Walking Through a Designed Binder for a Leptospira Histidine Phosphatase Family Protein

The target is a histidine phosphatase family protein from Leptospira, and the binder is a minibinder of 74 residues.

Target sequence: MKNEIANETFNHGNVVYVFRHGETDWNLRGKLQGHLENSITKNGIEQAKALIPILKNAKVNLLLSSDLRRAKETSEIVADALGVPILFDSGLREVDLGEGQGKLISEVDSLFGESFWKRWNDHDPIYDSFRFPGGESKLEIDERIHSTLMKRIEMFSDRTVALCTHGYVMTRMYKMFKPEIQRIPHIQNGECIRFQTEEFLRRERSLEKNNT
Starting binder sequence: MSRTEKLYEALTTAEEVAEEVEKELSKMERSPLTDEIREDVEEVLENADEMSEEEVREKLLDLLEDAFSMKDLI

Structure prediction before any mutation:
């Protein structure tokens, strides 16, 4: 009878497959990228290829991607193999690290102050206004990511979307949308994590409630 | 679940976490930052008598997160 078909249809659009771009030389050297441009390595290409069977099995039919080169290169490999369109959105860019961009992680404390790198990586909300000089604060990237996802929310309801973005973006997405996770994981290059669109909407409803 | 989430669930003892910290650091070129994490691991283990086993494990997990953060986050 027809009722069984109705039960299956809308659950396909409830999941977004979020993945980090493939490895770059600066990832290997511990060099901060932010909005600076760098290309994926040979290993980064293989990481992108490893996503193809996962995303094909998930029946992904649209890619949404950061417009930074390393994300474009990764998402184009995937989209070409799947035969699906890509939309690029600068709202999915890595955090703007301001004066930290191009610096080695090992230099950060000497350049910006003792324990700067530890405070940057500390997820306690007391550091939410923390930023590299001239860059985005943690709260500013949260707002940018959230706004970008809400702008696209109707797209997620009738498609199976894969989303290509960056390490710190995914760290903040964990913090915003998976609050039950006590220890936010390190997301490796080419790693894919499932988010549910309800996780985005739940946060949006929580923010609206606090404003009223 | 991410690879790191699965790893955290699998590392149930302080000794296991300390071994994983060293495994992760050995993937990197030695530097003052990797030396600092090794020193912090030693300090946690030296003070273990003053803490519960769970507290020791949690402090070592903080150091494992530090090791991950030094490799390539941004």
């Amino acid at each position: 009878m027809k009722n069984e078909i109705a039960n299956e249809t809308f659950n396909h659009g409830n999941v977004v497959y979020v993945f980090r771009h493939g490895e770059t030389d600066w990832n290997l050297r511990g060099k901060l990228q932010g909005h600076l441009e760098n290309s994926i390595t040979k290993n980064g290409i293989e990481q992108a290829k490893a996503l193809i069977p996962i995303l094909k099995n998930a029946k992904v039919n649209l890619l949404l991607s950061s417009d930074l080169r390393r994300a474009k290169e990764t998402s184009e490999i995937v989209a070409d193999a799947l035969g699906v369109p890509i939309l690029f959105d600068s709202g999915l860019r890595e955090v703007d690290l301001g004066e930290g961009q191009g610096k080695l992680i090992s230099e950060v404390d000497s350049l910006f102050g003792e324990s700067f790198w530890k405070r940057w990586n500390d997820h306690d909300p007391i550091y939410d206004s923390f930023r590299f000089p001239g860059g985005e604060s943690k709260l500013e990237i949260d707002e940018r990511i959230h706004s970008t996802l809400m702008k696209r929310i109707e797209m997620f309801s009738d498609r199976t979307v894969a989303l290509c973005t960056h390490g710190y973006v995914m760290t903040r997405m964990y913090k915003m949308f998976k609050p039950e996770i006590q220890r936010i994981p390190h997301i490796q290059n080419g790693e894919c994590i499932r988010f549910q669109t309800e996780e985005f909407l739940r946060r949006e409803r929580s923010l609206e409630k606090n404003n009223t | 679940m991410s690879r790191t989430e699965k790893l955290y669930e699998a590392l149930t003892t302080a000794e296991e976490v300390a071994e994983e910290v060293e495994k992760e650091l050995s993937k990197m070129e030695r530097s003052p930052l990797t030396d600092e994490i090794r020193e912090d691991v030693e300090e946690v283990l030296e003070n273990a008598d003053e803490m519960s086993e769970e507290e020791v494990r949690e402090k070592l997990l903080d150091l494992l997160e530090d090791a991950f953060s030094m490799k390539d986050l941004i």

All structures here are computed, and every change in binding was predicted, not measured.

Trial 1 starts from the original design, which serves as the first current lead, and makes two mutations in the binder's helix 4: F to H at position 68 and M to K at position 70. F68 lies against the target's H186, while M70 sits loosely near the target's I105 and W117. The effect of the pair on binding, judged against the current lead, is predicted to be a reduction, so the lead stays as it was. The model does not settle on a reliable placement for either new side chain, so no new contacts can be read. A likely reason is polarity: both mutations replace a greasy side chain with a polar or charged one, and K70 would bring its charge close to the nonpolar I105.

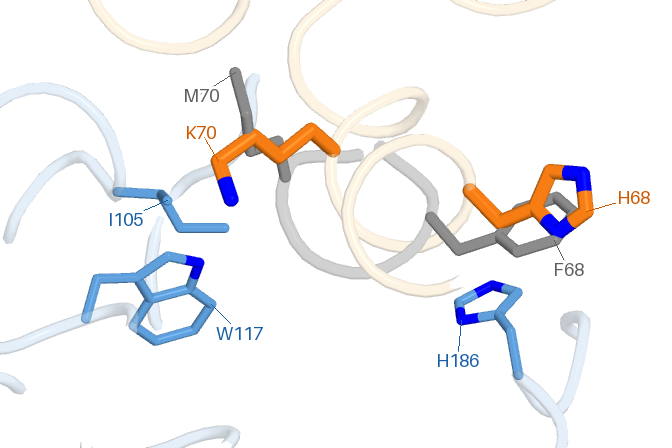
F68H and M70K in close-up near the target's I105, W117 and H186, with the old side chains in gray, the new ones in orange and the target's residues in blue. Only one of the repeated predictions is pictured each time, with dashes for its possible hydrogen bonds; the description keeps to bonds found in a majority of the models.

Trial 2 returns to the same lead and stays in helix 4, with L to T at position 61 and E to D at position 65. Both old residues meet the target's R183: L61 rests against it, and E65 both rests against it and forms a salt bridge, an attraction between opposite charges. Per the model, this pair of mutations probably impairs recognition of the target, and it is not kept. Again the new side chains have no dependable placement. D65 keeps the negative charge but is shorter than E, and T61 is smaller and more polar than L, so the likely problem is a weaker hold on R183. The trial cannot say which mutation matters more.

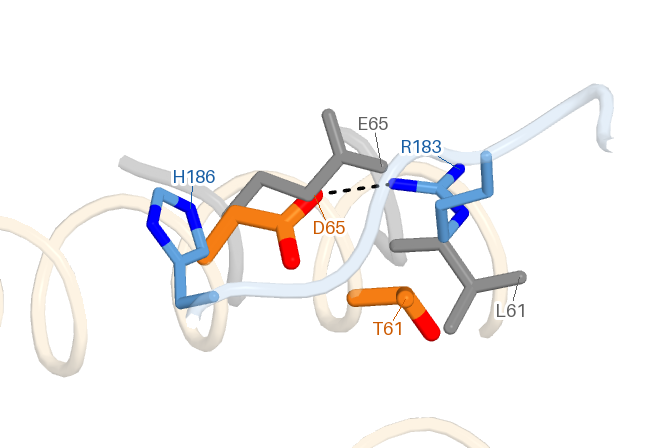
L61T and E65D in close-up, with the target's R183 and H186.

Trial 3 pairs E to Q at position 5, in helix 1, with E to N at position 65. In the current lead, E5 hydrogen-bonds to the target's Y174 and lies against Y174 and P185, while E65 holds R183 as before. The binder carrying both mutations is predicted to grip the target just as tightly, and the lead is left unchanged. Q5 keeps P185 but loses Y174. N65 gives up the salt bridge, and its side chain hydrogen-bonds instead to the backbone of the target's I184 and H186. Elsewhere, T4 now touches H186, but D66 loses its salt bridge with K118, S69 loses its hydrogen bond to W117, and the binder's E36 comes near the like-charged D109 of the target. The new hydrogen bonds of N65 may offset part of what is lost.

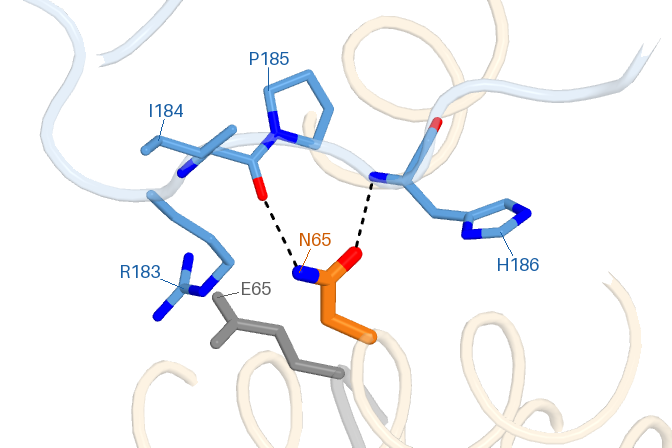
E65N in close-up, with the target's R183, I184, P185 and H186.

Trial 4 tries E to M at position 5 together with F to N at position 68. The old E5 bonds to the target's Y174 and touches P185, and the old F68 covers H186. The effect of these mutations on binding, judged against the current lead, is expected to be a reduction, and they are dropped. Neither new side chain is placed with confidence. The chemistry suggests a mismatch at both sites: M5 cannot replace the hydrogen bond of E5, and N68 is smaller and far more polar than the aromatic ring it replaces.

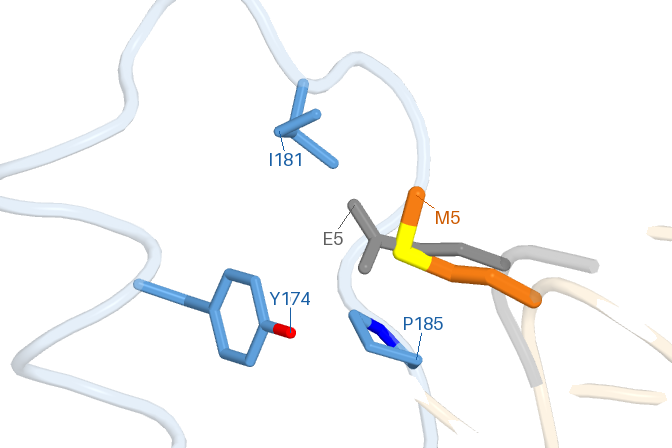
E5M in close-up, with the target's Y174, I181 and P185.

Trial 5 moves toward the end of the chain, with M to L at position 70, in helix 4, and L to P at position 73, in the loop that follows it. M70 has only loose contact with the target's I105 and W117. L73 is similarly loose, near R20, E94, N121, G167, Y168 and H186. Per the model, this pair probably enhances recognition of the target, and by a large margin, so both mutations are carried forward. L70 keeps the same light contacts as M70. P73 is quite different from L73: its backbone hydrogen-bonds to the target's N27, and its ring lies against N27, G30, K31, L32 and I105. Next door, I74 adds a backbone-to-backbone hydrogen bond with G34 to the one it has with Q33, though it loses L32. D72 gives up its backbone bond to R20 and its contact with N27, but now touches H186, as does T4. The compact, nonpolar P73 probably suits this surface, although the trial does not separate its effect from that of L70.

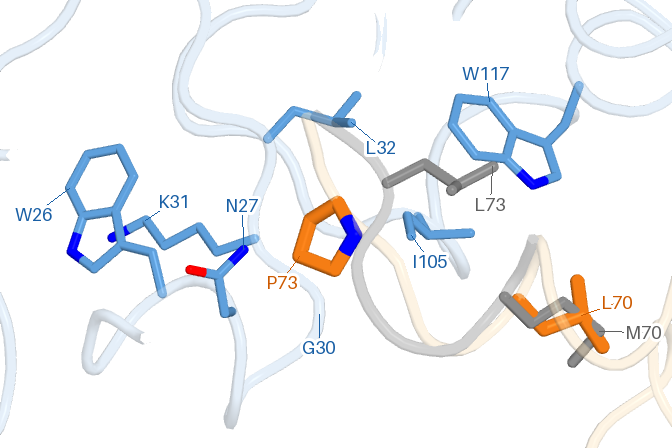
M70L and L73P in close-up, with the target's W26, N27, G30, K31, L32, I105 and W117.

Trial 6 builds on the new lead with L to A at position 11, in a loop, and L to Y at position 33, in helix 3. L11 has no steady contact with the target, whereas L33 sits near I105, S106 and D109. The form of the binder with A11 and Y33 is predicted to grip the target much less tightly, so the lead keeps both leucines. Y33 still rests against S106, A11 still touches nothing on the target, and the only listed loss is a backbone hydrogen bond from E58 to R183. These contacts do not explain so large a drop, nor do they show which mutation is responsible.

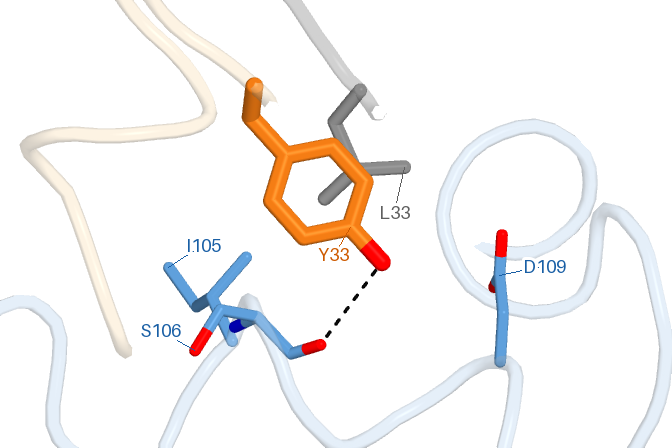
L33Y in close-up, with the target's I105, S106 and D109.

Trial 7 changes R to K at position 3, in helix 1, and K to A at position 71, near the end of helix 4. R3 hydrogen-bonds to the target's Q188 through its side chain and to E191 through its backbone, and it also lies against E191. K71 only grazes N27. The effect of the two mutations on binding, judged against the current lead, is predicted to be an improvement, and both join the lead. K3 keeps its backbone bond and its contact with E191 but loses Q188, A71 still grazes N27, and S69 loses its hydrogen bond to W117. On contacts alone this looks like a small loss, so the reason for the gain remains open.

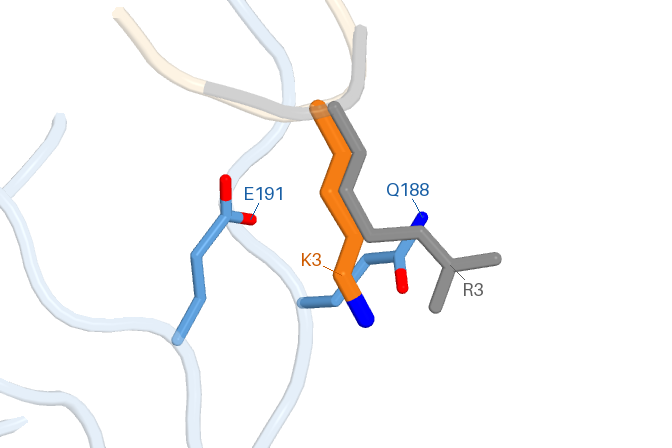
R3K in close-up, with the target's Q188 and E191.

Trial 8 puts K in place of E at position 65 and M in place of F at position 68. E65 still forms its salt bridge with the target's R183, and F68 still covers H186. Per the model, the pair probably impairs recognition of the target, and the lead does not change. M68 stays against H186, but K65 has only loose contact with N121, R183 and I184. E5 loses Y174 and D66 loses its salt bridge with K118, while I74 gains a contact with W117. One likely factor is charge, since K65 places a positive group near the positive R183.

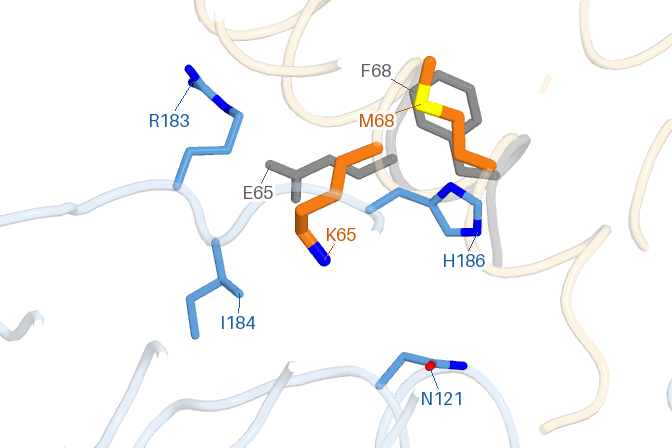
E65K and F68M in close-up, with the target's N121, R183, I184 and H186.

Trial 9 makes a single mutation, E to W at position 65, where E65 pairs with the target's R183. The W65 form of the binder is predicted to grip the target less tightly, so E65 stays. The large ring finds new neighbors in H123, P185 and H186, and L33 gains contact with I105. Because position 65 changes alone, the loss can be assigned to it: the new aromatic contacts probably do not repay the lost salt bridge.

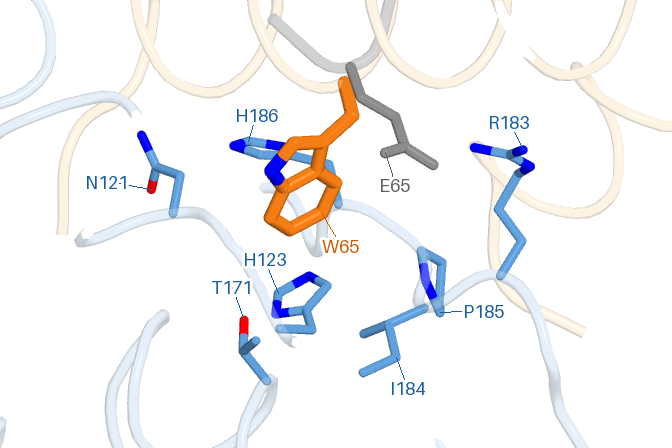
E65W in close-up, with the target's N121, H123, T171, R183, I184, P185 and H186.

Trial 10 combines E to A at position 65 with P to K at position 73. The first removes the partner of the target's R183. The second replaces the proline whose backbone bonds to N27 and whose ring touches N27, G30, K31, L32 and I105. The effect of this pair on binding, judged against the current lead, is predicted to be a large reduction, and neither mutation is kept. A65 only grazes R183. K73 makes a backbone hydrogen bond to R20 but loses all the old contacts of P73, and I74 loses its backbone bonds with both Q33 and G34. L33 gains I105, while E36 again comes near the like-charged D109. The long, charged K73 is probably a poor substitute for a compact, nonpolar residue, but A65 may share the blame.

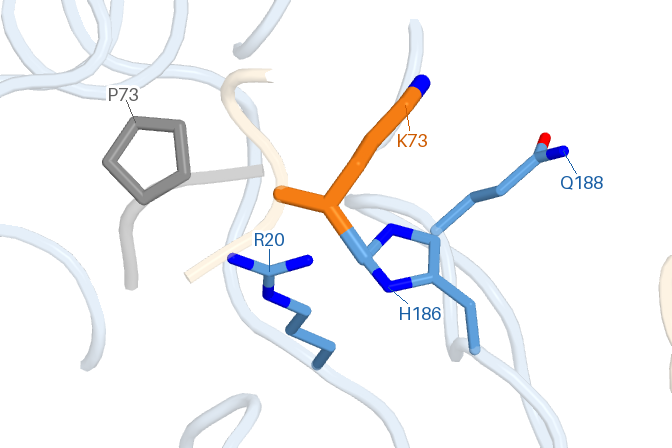
P73K in close-up, with the old binder laid onto the new pose and the target's R20, H186 and Q188 shown.

Trial 11 introduces two tryptophans, E to W at position 5 and P to W at position 73. E5 bonds to the target's Y174 and touches P185, and P73 has the contacts just described. Per the model, the double mutation probably impairs recognition of the target severely, and the lead stands. W5 touches I181 and P185 but loses Y174. W73 gathers many contacts, lying against L32, L97, W117, W120 and Y168 and hydrogen-bonding to N121. Meanwhile I74 loses its backbone bonds with Q33 and G34 and its contact with L97, and moves against N27; D72 gains a backbone bond to R20. The bulky W73 probably displaces I74, since it takes up some of the same target residues.

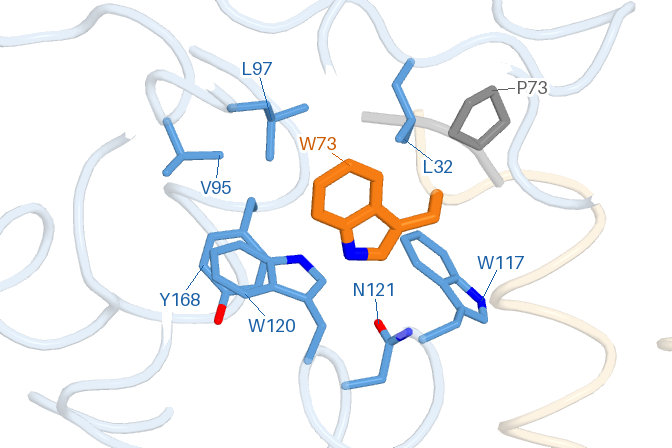
P73W in close-up, with the target's L32, V95, L97, W117, W120, N121 and Y168.

Trial 12 pairs L to P at position 33 with E to R at position 65. L33 rests against the target's S106, and E65 holds R183. The binder with P33 and R65 is predicted to grip the target less tightly, so it is set aside. P33 has no steady contact with the target. R65 hydrogen-bonds to H123 and to the backbone of I184, and lies against I184. D66 loses K118, P73 loses its backbone bond to N27, and I74 exchanges its backbone-to-backbone bond with Q33 for a different hydrogen bond to the same residue. Replacing a negative side chain with a positive one beside R183 is a probable cost, even with new hydrogen bonds.

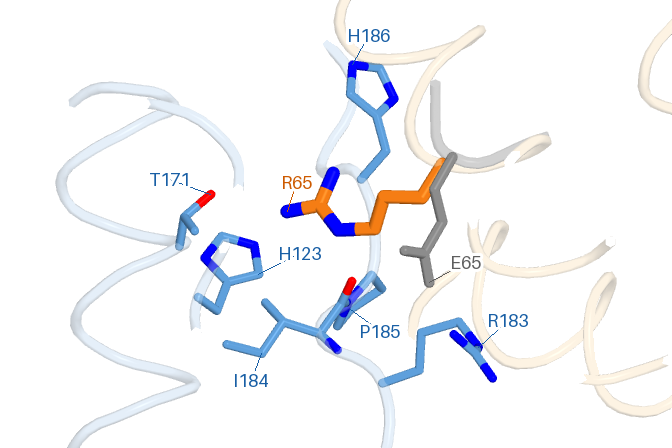
E65R in close-up, with the target's H123, T171, R183, I184, P185 and H186.

Trial 13 uses E to R at position 65 again, now with D to E at position 72, in the end loop. D72 forms a salt bridge with the target's R20, hydrogen-bonds to H186 and lies against it. The effect of the pair on binding, judged against the current lead, is modelled as a large reduction, and the lead is unchanged. E72 keeps every one of those contacts. R65 has only loose contact with H123, R183 and I184, D66 loses K118, and I74 loses its backbone bond with G34; L33 gains I105, and P73 gains a backbone bond to R20. The reversed charge near R183 is again a likely contributor, but the effect of E72 cannot be isolated.

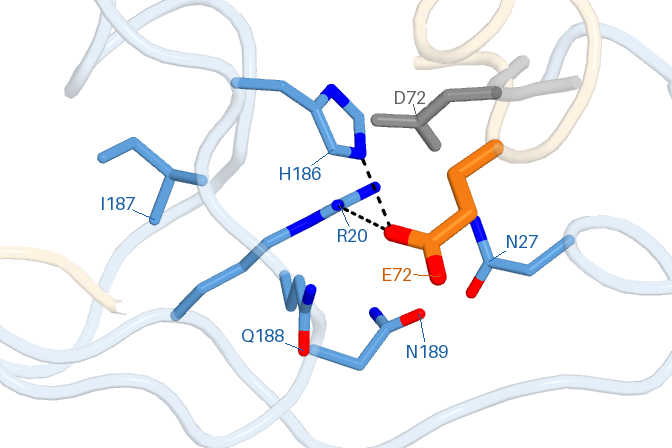
D72E in close-up, with the target's R20, N27, H186, I187, Q188 and N189.

Trial 14 changes S to T at position 2, in the loop at the start of the chain, and P to F at position 73. S2 touches the target's P185, and P73 covers the patch around N27 and L32. Per the model, these mutations probably impair recognition of the target by a wide margin, and they are not adopted. T2 keeps P185 and adds E191 and I193. F73 turns to W117, N121 and Y168, leaving the old patch, while E5 loses its contact with Y174 and I74 its bond with G34. The larger aromatic ring probably does not fit where the proline does.

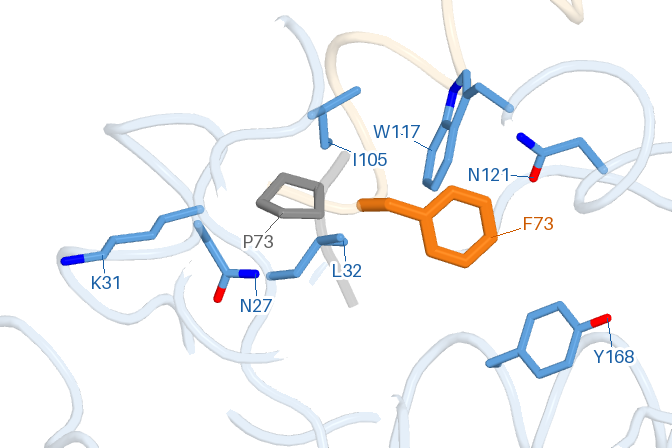
P73F in close-up, with the target's N27, K31, L32, I105, W117, N121 and Y168.

Trial 15 is a single mutation, K to E at position 3. K3 bonds through its backbone to the target's E191 and lies against it. The E3 form of the binder is predicted to grip the target just as tightly, and K3 remains in the lead. E3 keeps both contacts, although its negative charge now sits near that of E191. The preserved backbone bond, which does not depend on side-chain charge, may help explain why so little changes.

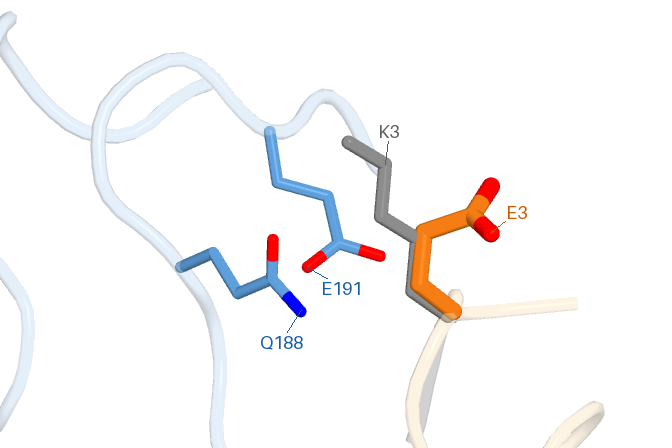
K3E in close-up, with the target's Q188 and E191.

Trial 16 puts methionine at two positions, L to M at 70 and P to M at 73. L70 sits loosely near the target's I105 and W117, and P73 has its usual contacts around N27. The effect of the pair on binding, judged against the current lead, is predicted to be a large reduction, so L70 and P73 stay. M70 has the same light contacts as L70. M73 lies against L97 and W117 instead of the old patch, and I74 loses both backbone bonds and L97, gaining only G30. The long, flexible M73 is probably a poor replacement for the compact proline, though M70 may also contribute.

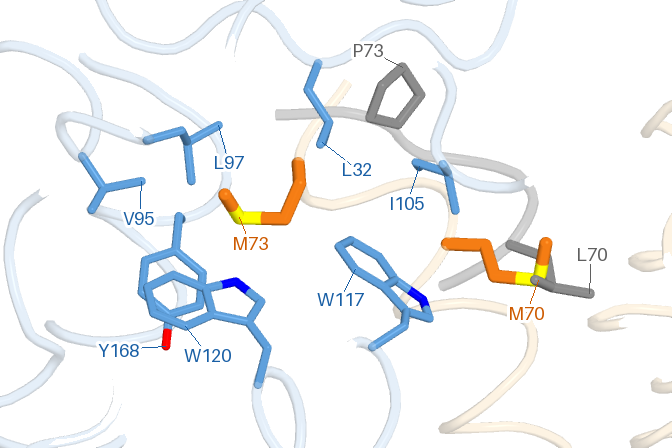
L70M and P73M in close-up, with the target's L32, V95, L97, I105, W117, W120 and Y168.

Trial 17 makes one mutation, S to H at position 69, in helix 4. S69 bonds through its backbone to the target's W117 and rests against N121. Per the model, this mutation probably enhances recognition of the target, and H69 enters the lead. H69 makes the same two kinds of contact with the same residues. The larger ring may cover N121 better, but the contacts themselves do not show why the prediction improves.

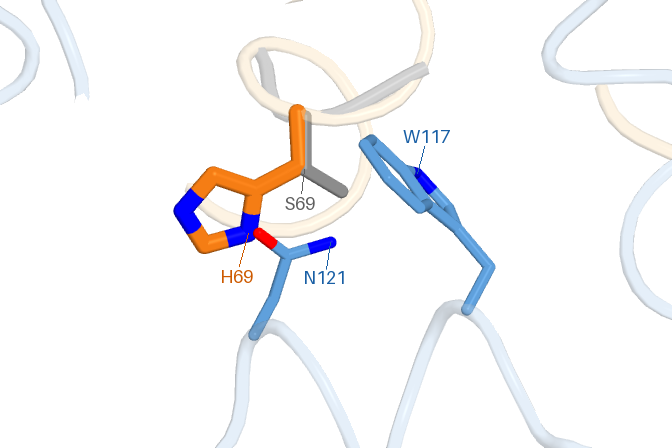
S69H in close-up, with the target's W117 and N121.

The lead after this trial is the best design overall. It differs from the starting binder by K3, H69, L70, A71 and P73, and its predicted binding is far stronger.

Final binder sequence: MSKTEKLYEALTTAEEVAEEVEKELSKMERSPLTDEIREDVEEVLENADEMSEEEVREKLLDLLEDAFHLADPI

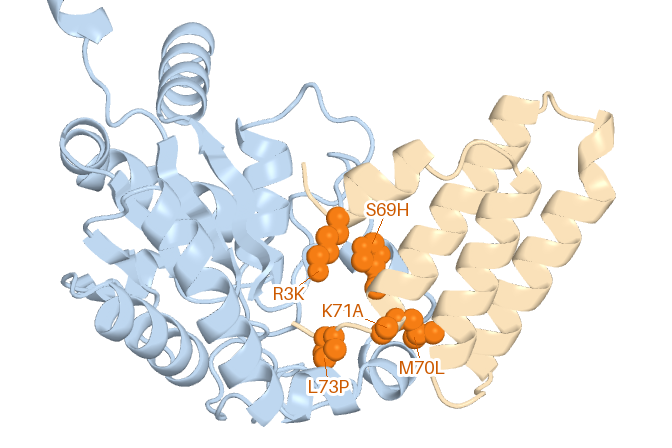
The whole final complex, with the target in pale blue, the binder in pale orange and the side chains that differ from the start shown as orange spheres.

What, then, does this target seem to want from a binder? The predictions favor a compact, nonpolar end to the chain. Proline at position 73 touches N27, G30, K31, L32 and I105, and beside it I74 pairs with the backbone of Q33 and G34. Replacing P73 with K, W, F or M always came with a large predicted loss and a disturbed I74, though each time alongside another mutation. Long or bulky side chains are best avoided there.

At position 65, they favor a negative side chain long enough to pair with R183. W is predicted to be worse on its own, and D, K, A and R all appear in weaker pairs; N, tested with Q5, is the one replacement that held level. E58 and D62 also pair with R183, but neither was tested. At position 68, an aromatic F against H186 looks suitable, since H, N and M all came with losses, each in a pair.

Other positions call for more caution. At position 5, E can reach both Y174 and P185; Q was tolerated in a pair, while M and W were in weaker ones. Position 33 seems best left as L, since Y and P both accompanied losses. Position 3 is forgiving, with K and E predicted to be equal, probably because the backbone does much of the work. At position 69, H is favored over S beside W117 and N121. The broader lesson is that new contacts do not guarantee a better design: W73 gained many, yet its pair was predicted to bind far less well.